A tryptophan lay at the center of the binding site on the target, an ESAT-6-like protein from Rhodococcus sp. EPR-157. Around it, two target helices formed a long, largely nonpolar surface bordered by charged residues. The starting design, a 63-residue minibinder, laid two helices of its own along this surface.

Target sequence: MGEFAVELTDIENLVVRLRDMIDAVDRIVSELDSVASAVLSQWTGSAADAYAAAHADWLTSAHDLTVEITNVRIRAQQAQSSYVDSISTNLKMLGRI

Starting binder sequence: DLEKALRRYRRLKAAAATLESIVDGGDDSGPGAELREVIENTIEMLSELEEQLEELVDEEDDS

Predicted starting complex, target first:
């Protein structure tokens, strides 16, 4: 039972760290997008056009990252639920017929 | 998986470096300076998050 408790703690730490990473990425994206939108409303020229194109690629990359981290978090939460169910079943078998 | 997420972080950081490169040729004052500062902060924050994810990948490989 000690090994199961350690594994649940490791999964809980992973889920928390992944959630914090998602929140940090979302915050970074929102801040840069807000400032970039304001600057691009006043900025013209070939450098501004290059920035706008690169910013769109950056947003796509941020979305792809958030999706991948979310997928990992979901898998970790599913593993957490399976461990809890396994512990409950084992306790019932040990404590009941 | 975590390694795929790490590759996504590195791509995102490279894209942010491209943004920094474009604005470095511009004016150091006014609205462009604020954008440049936010991009620099973004790169720093992404580097910190990349370190955290690398740590998780190393923990998975230690199994």
């Amino acid at each position: 039972m000690g090994e199961f408790a350690v594994e649940l703690t490791d999964i809980e730490n992973l889920v928390v760290r992944l959630r914090d990473m998602i929140d940090a990425v979302d915050r970074i994206v929102s801040e840069l997008d807000s400032v970039a939108s304001a600057v691009l409303s006043q900025w013209t020229g070939s450098a501004a056009d290059a920035y706008a194109a690169a910013h769109a690629d950056w947003l796509t990359s941020a979305h792809d990252l958030t999706v991948e981290i979310t997928n990992v978090r979901i898998r970790a939460q599913q593993a957490q639920s399976s461990y809890v169910d396994s512990i409950s079943t084992n306790l019932k078998m040990l404590g009941r017929i | 998986d975590l390694e795929k997420a790490l590759r996504r972080y590195r791509r995102l950081k490279a894209a942010a470096a491209t943004l920094e490169s474009i604005v470095d040729g511009g004016d150091d004052s006014g609205p462009g300076a604020e954008l440049r500062e936010v991009i620099e902060n973004t790169i720093e924050m992404l580097s910190e998050l990349e370190e955290q994810l690398e740590e998780l990948v190393d923990e998975e490989d230690d199994s």

Binding was never measured, and all structures and outcomes described here were computational predictions. Binder helix 1 ran past target Leu65, the central Trp58 and Tyr51, while helix 2 returned along target Val35, Ile28 and Arg17. Each mutant of the binder was made from, and compared with, the best design so far.

## Mutant 1: L12Q/L35I

L12Q/L35I ranked far lower than the starting design. Binder Leu12, in helix 1, had rested against target Trp58, Ser61 and Ala62, and binder Leu35, in helix 2, against target Val35, Ala36, Val39 and Tyr51. The mutant could not be placed reliably on the target, so its contacts were unknown. Either a buried polar amide or a β-branched side chain might have disrupted the packing.

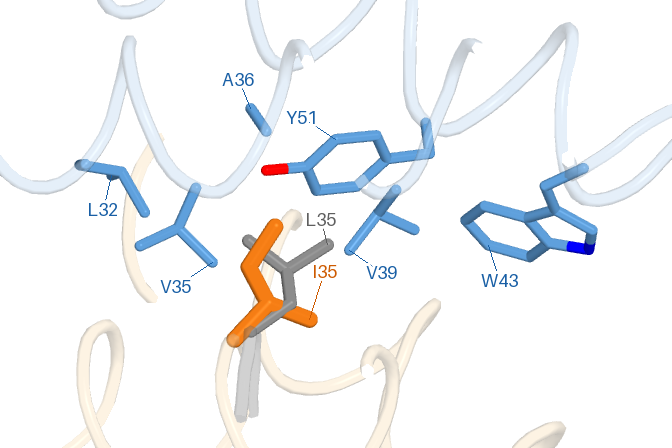
L35I is shown with the old side chain in gray, the new one in orange and target residues, including Val35, Val39 and Tyr51, in blue. Dashes in these pictures mark polar contacts in a single prediction; some don't hold up in repeat predictions, and the text doesn't count them.

## Mutant 2: L12K/V38A

L12K/V38A was a much poorer predicted binder. Binder Lys12 made a backbone hydrogen bond to target Trp58 and touched Ser61 and Leu65, but lacked leucine's packing against Trp58 and Ala62. In helix 2, shortening binder Val38 gave up target Glu31 and Leu32, leaving only Val35. Binder Asp1 and Arg8 also lost contacts. A charge in a nonpolar site and reduced packing were both plausible causes.

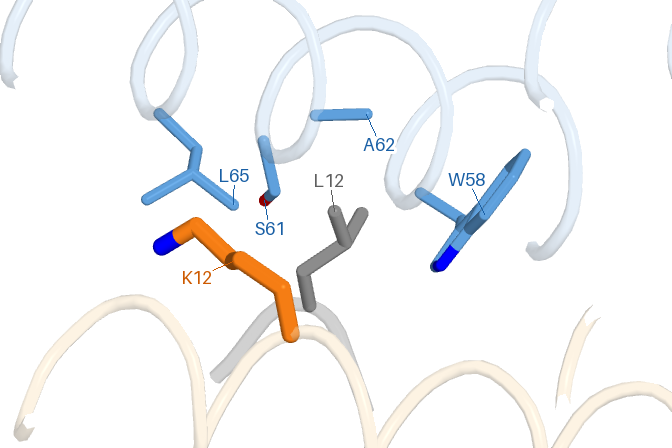
L12K is shown with target Trp58, Ser61, Ala62 and Leu65.

## Mutant 3: R8Q/A15F

Predicted affinity fell with R8Q/A15F, both in helix 1. Binder Gln8 kept arginine's contact with target Leu65 but not with Asp64. Binder Phe15 spread over target Asp57, Trp58 and Ser61, where alanine had met only Trp58. Elsewhere, binder Lys4 gained a salt bridge to target Glu68, while binder Tyr9 and Leu35 lost some packing. These mixed changes did not clearly explain the decline.

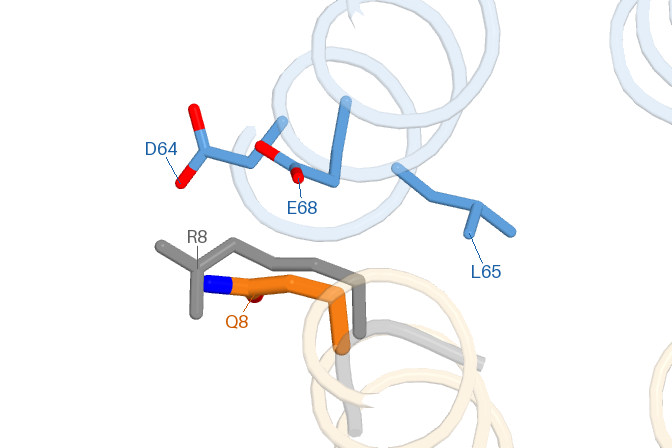
R8Q is shown beside target Asp64, Leu65 and Glu68.

## Mutant 4: D1S

D1S was predicted to be beneficial and was carried forward. At the binder's N-terminus, serine kept the backbone hydrogen bond that aspartate had made to target Glu68. Binder Ala5 gained contact with that glutamate, although binder Tyr9 lost target Ile69. Removing a negative charge near an acidic target residue probably relieved repulsion.

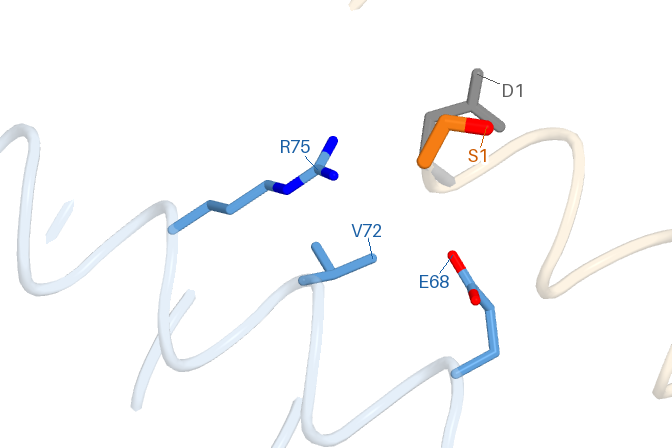
D1S is shown near target Glu68, Val72 and Arg75.

## Mutant 5: L2V/R11Q

L2V/R11Q was predicted to be neutral and was not kept. In helix 1, binder Val2 only grazed target Val72, against which leucine had packed. Binder Gln11 lost arginine's salt bridge to target Asp64 and lay lightly against Ser61. Neither original contact appeared essential.

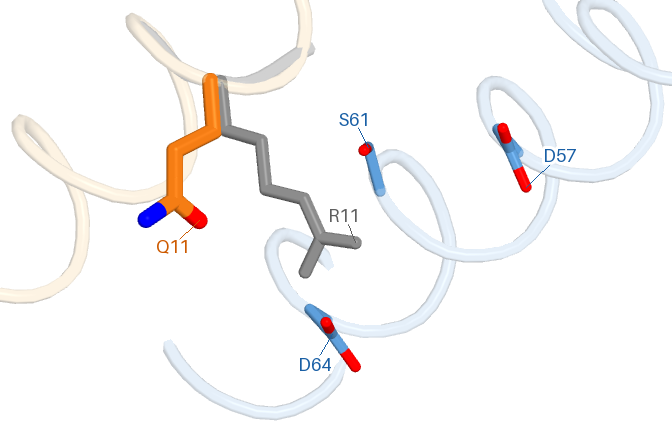
R11Q is shown with target Asp57, Ser61 and Asp64.

## Mutant 6: T42V

Predicted affinity was essentially unchanged by T42V, so threonine stayed. Binder Thr42, midway along helix 2, had contacted target Ile28, and the similarly shaped but nonpolar valine reached Leu32 as well. Binder Pro31 also met target Trp43. The added contacts brought no evident benefit, and the hydroxyl seemed dispensable.

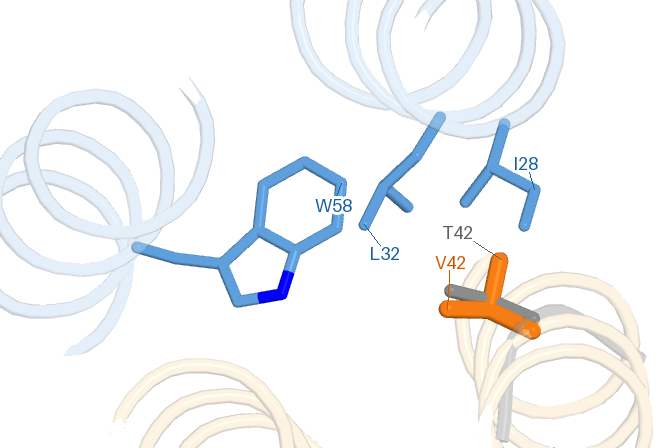
T42V is shown among target Ile28, Leu32 and Trp58.

## Mutant 7: L12V/L19E

L12V/L19E was predicted to stabilize the complex, and both helix 1 mutations joined D1S in the best design so far. Binder Val12 kept target Trp58 and Ser61, exchanged Ala62 for Leu65, and made a backbone hydrogen bond to Trp58. Binder Glu19 preserved leucine's packing against target Tyr51, Ala54, His55 and Trp58 while adding hydrogen bonds to Tyr51 and His55.

Glutamate plausibly suited this site because its methylene groups could lie against the rings while its carboxylate reached their polar groups. Neither mutation was tested alone, however, so the gain could not be assigned to one.

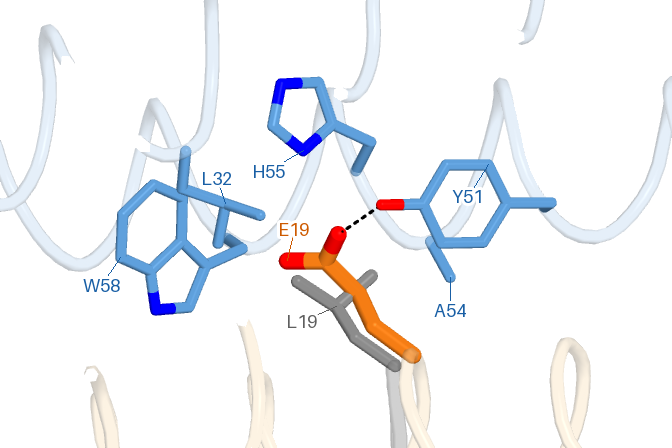
L19E is shown with target Tyr51, Ala54, His55 and Trp58.

## Mutant 8: E19D

Predicted affinity fell sharply with E19D. Binder Asp19 lost glutamate's hydrogen bonds to target Tyr51 and His55, along with the surrounding packing, and merely brushed Ala50. The binder shifted on the target, and its Lys4 and Arg8 lost contacts. Because aspartate carries the same charge on a chain one methylene shorter, reach probably mattered, although its weaker helix propensity may have contributed.

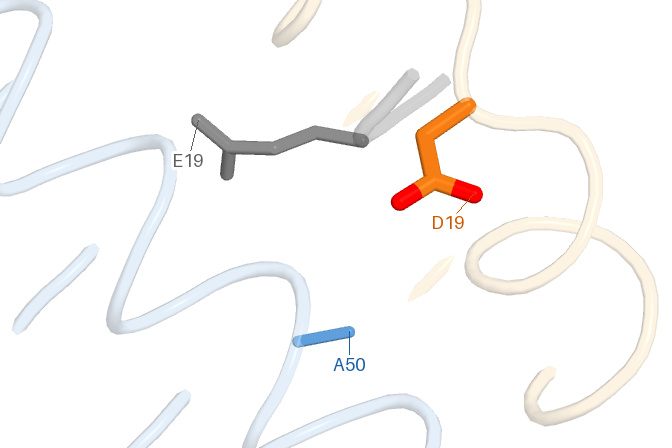
E19D is shown near target Ala50, with the previous binder superimposed on the new pose.

## Mutant 9: A5P/A15P

A5P/A15P was predicted to be strongly deleterious. Binder Ala5 had made only glancing contact with target Leu65, Glu68 and Ile69, while binder Ala15 had sat against target Trp58. No dependable model of the mutant complex emerged. Proline lacks the amide hydrogen needed for helical hydrogen bonding, so distortion of helix 1 was a likely cause.

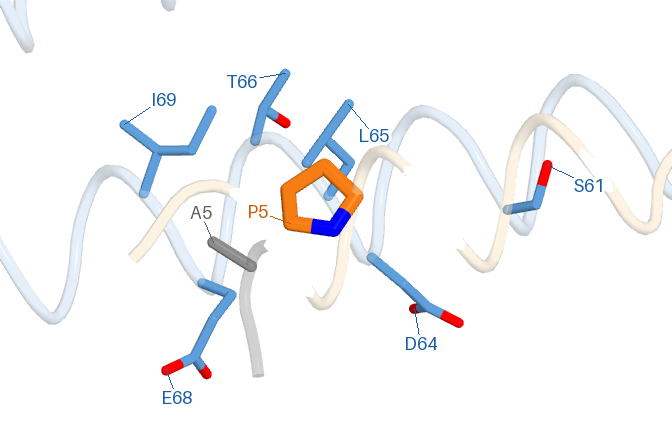
A5P is shown near target Leu65, Glu68 and Ile69, with the mutant superimposed on the earlier design's pose.

## Mutant 10: Y9L/A15G

Y9L/A15G was a better predicted binder and became the best design so far. In helix 1, binder Tyr9 had spanned target Met21, Val25, Leu65 and Ile69, whereas leucine contacted only Leu65. Binder Gly15 retained little of alanine's contact with target Trp58. Farther away, binder Pro31 and Ile39 gained contacts with target Trp43 and Tyr51, respectively. Smaller side chains may have let the binder settle differently, but the local contacts did not explain the gain.

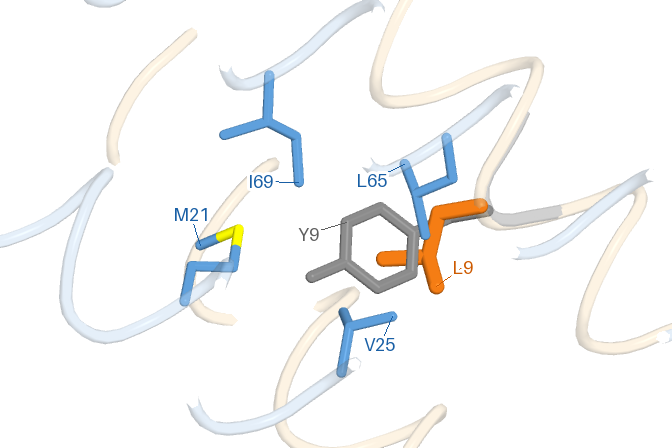
Y9L is shown among target Met21, Val25, Leu65 and Ile69.

## Mutant 11: K4E/L56M

K4E/L56M ranked about level with the best design so far and was set aside. Binder residue 4, early in helix 1, still lay against target Glu68 despite the charge reversal. Late in helix 2, binder Met56 covered target Leu14 and Arg17 as leucine had, consistent with a conservative nonpolar exchange.

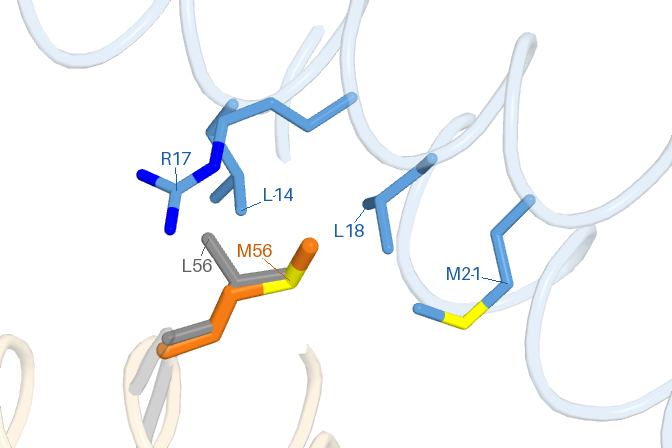
L56M is shown with target Leu14, Arg17, Leu18 and Met21.

## Mutant 12: L35R/L46D

L35R/L46D was predicted to destabilize the complex severely. Binder Arg35 kept target Val35 and Val39 but lost leucine's contacts with Ala36 and Tyr51. Binder Leu46 had skimmed target Ile28 and Trp58, and aspartate stayed marginally in touch with Ile28 alone. Both mutations put charges on helix 2 near nonpolar target surface, where shedding water was probably costly.

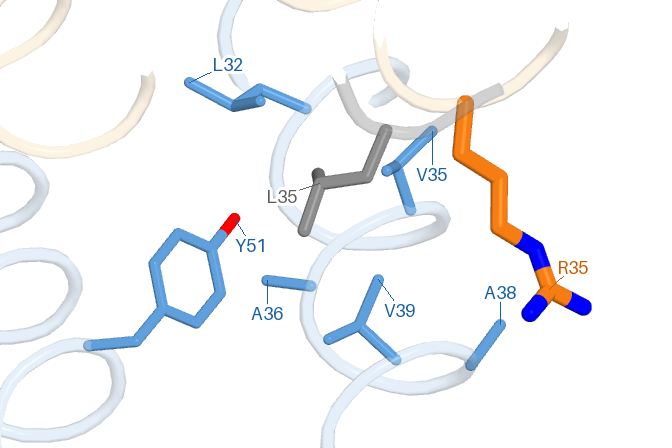
L35R is shown with target Val35, Ala36, Val39 and Tyr51.

## Mutant 13: T42S/E59Q

T42S/E59Q left predicted affinity about the same and was not adopted. Binder Thr42 had packed against target Ile28, Leu32 and Trp58, while serine scarcely reached the first two. Near the end of helix 2, binder Gln59 gave up glutamate's salt bridge to target Arg17. New contacts from binder Ile39 and Leu46 to target Leu32 and Ile28 may have compensated.

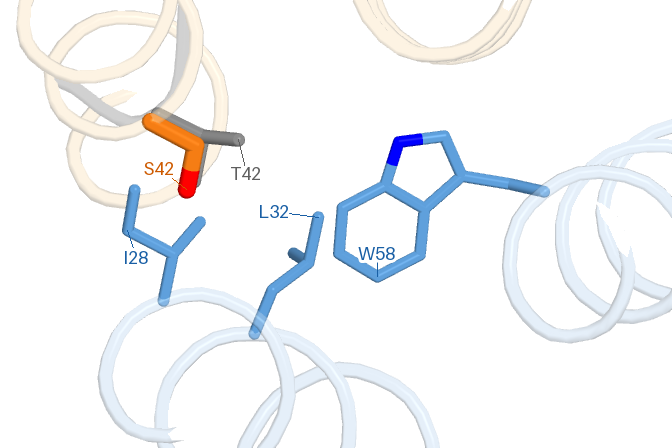
T42S is shown beside target Ile28, Leu32 and Trp58.

## Mutant 14: E55N/L56M

E55N/L56M, in helix 2, was predicted to be neutral and was not retained. Binder Asn55 made no stable target contact in place of glutamate's salt bridge to Arg17, while binder Met56 again preserved packing against target Leu14 and Arg17. Together with the preceding mutant, this suggested that either salt bridge to that arginine could be spared, though losing both was not tested.

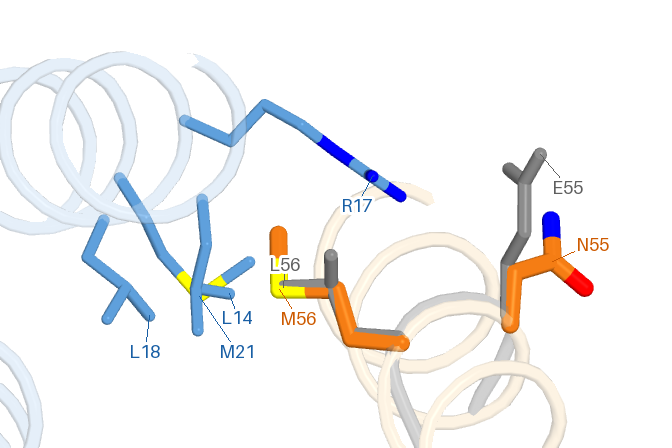
E55N and L56M are shown near target Leu14, Arg17 and Met21.

## Mutant 15: A16F/E19N

A16F/E19N ranked far lower. In helix 1, binder Phe16 pressed against target Leu32 and Trp58, where alanine had hardly reached Trp58. Binder Asn19 still contacted target Tyr51 and Ala54, but lost glutamate's hydrogen bonds and its packing against His55 and Trp58. This echoed E19D and again suggested that a short polar side chain fitted poorly, although crowding by phenylalanine could not be excluded.

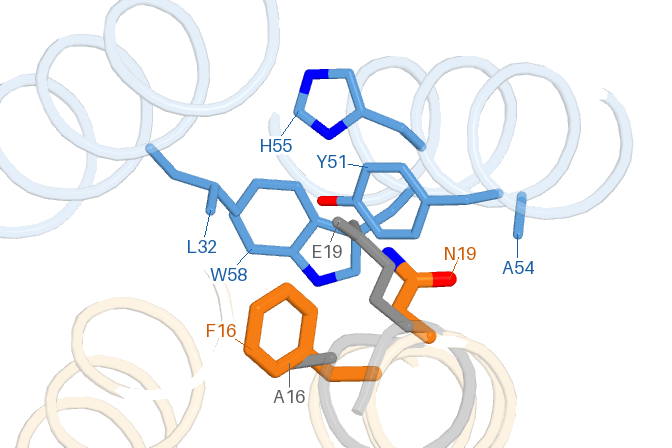
A16F and E19N are shown with target Leu32, Tyr51, His55 and Trp58.

## Mutant 16: R8K/E34I

Predicted affinity held steady with R8K/E34I, and neither mutation was kept. Binder Lys8 preserved arginine's positive charge and its contacts with target Asp64, Leu65 and Glu68. Early in helix 2, binder Ile34 made only slight contact with target Val35, against which glutamate had rested, suggesting that this contact contributed little.

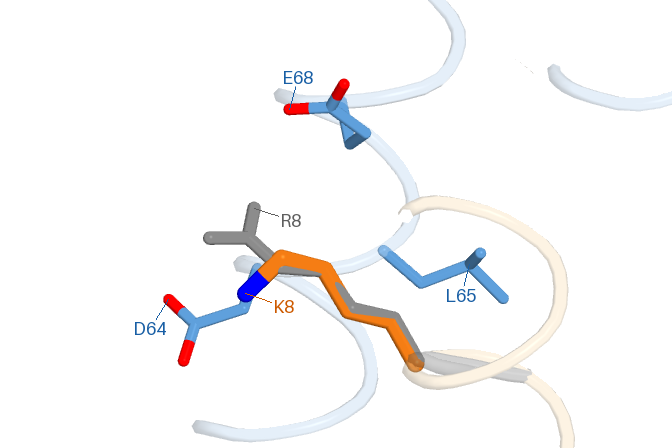
R8K is shown with target Asp64, Leu65 and Glu68.

## Mutant 17: G30F/M45L

G30F/M45L was neither a better nor a poorer predicted binder and was not carried forward. In the binder's connecting loop, Phe30 covered target Val39, Gln42 and Trp43, whereas glycine had only grazed Trp43. In helix 2, binder Leu45 replaced methionine against target Ile28. Extra packing at the edge of the site apparently added little.

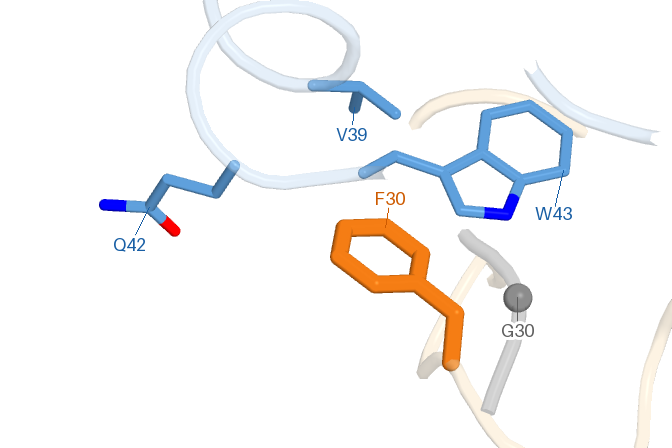
G30F is shown beside target Val39, Gln42 and Trp43.

## Mutant 18: L9K/R11S

L9K/R11S was a far poorer predicted binder. Binder Lys9 still touched target Leu65, as leucine had, but brought a charge to a nonpolar patch. Binder Ser11 lost arginine's salt bridge to target Asp64 and most of its contact with Ser61. Since L2V/R11Q had tolerated losing that bridge, the lysine was the likelier cause, although it was not tested alone.

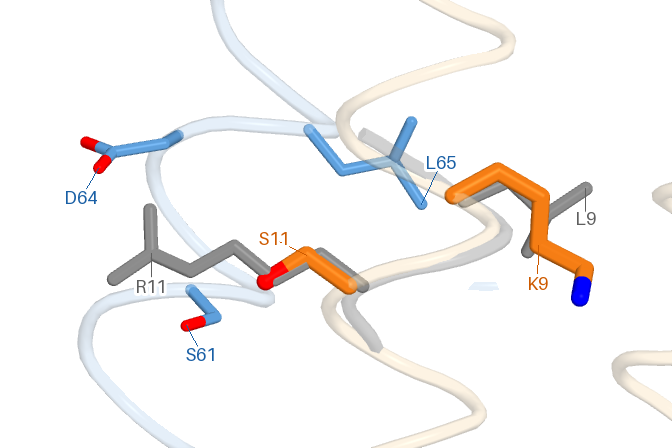
L9K and R11S are shown with target Ser61, Asp64 and Leu65.

## Final design

The best design overall was mutant 10, which carried D1S/Y9L/L12V/A15G/L19E. It ranked far higher than the starting design, and its interface was predicted with confidence.

Final binder sequence: SLEKALRRLRRVKAGAATEESIVDGGDDSGPGAELREVIENTIEMLSELEEQLEELVDEEDDS

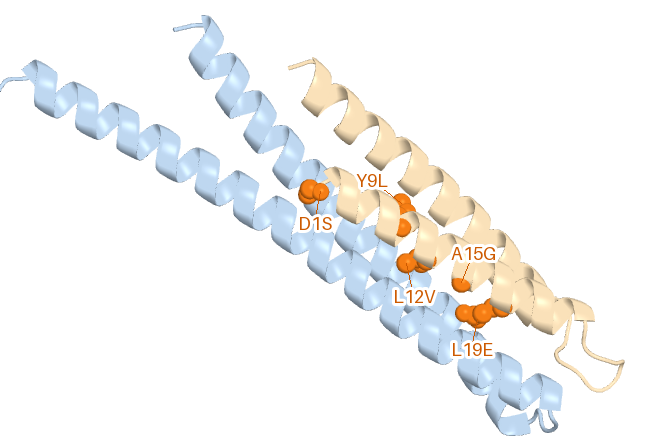
The final complex is shown with the target in pale blue, the binder in pale orange and side chains that differ from the start as orange spheres.

## What the predictions favored

The predictions favored a nonpolar interface around target Trp58, with glutamate at binder position 19 long enough to both pack and hydrogen-bond against target Tyr51 and His55. Aliphatic side chains were favored at binder positions 9 (leucine) and 12 (valine), facing target Leu65 and Trp58, together with glycine at 15, although each arrived in a paired mutation. Along helix 2, binder Leu35 and Val38 covered the nonpolar stretch from target Leu32 to Val39 and appeared worth preserving. At the binder's N-terminus, serine was preferred to aspartate near target Glu68.

Individual peripheral salt bridges and binder positions 42, 45 and 56 tolerated the changes tried. The predictions disfavored short polar residues at binder position 19 and, on the evidence of paired mutations, polar or charged residues at 12, charges at 9, 35 and 46, phenylalanine at 15 or 16, and proline within helix 1.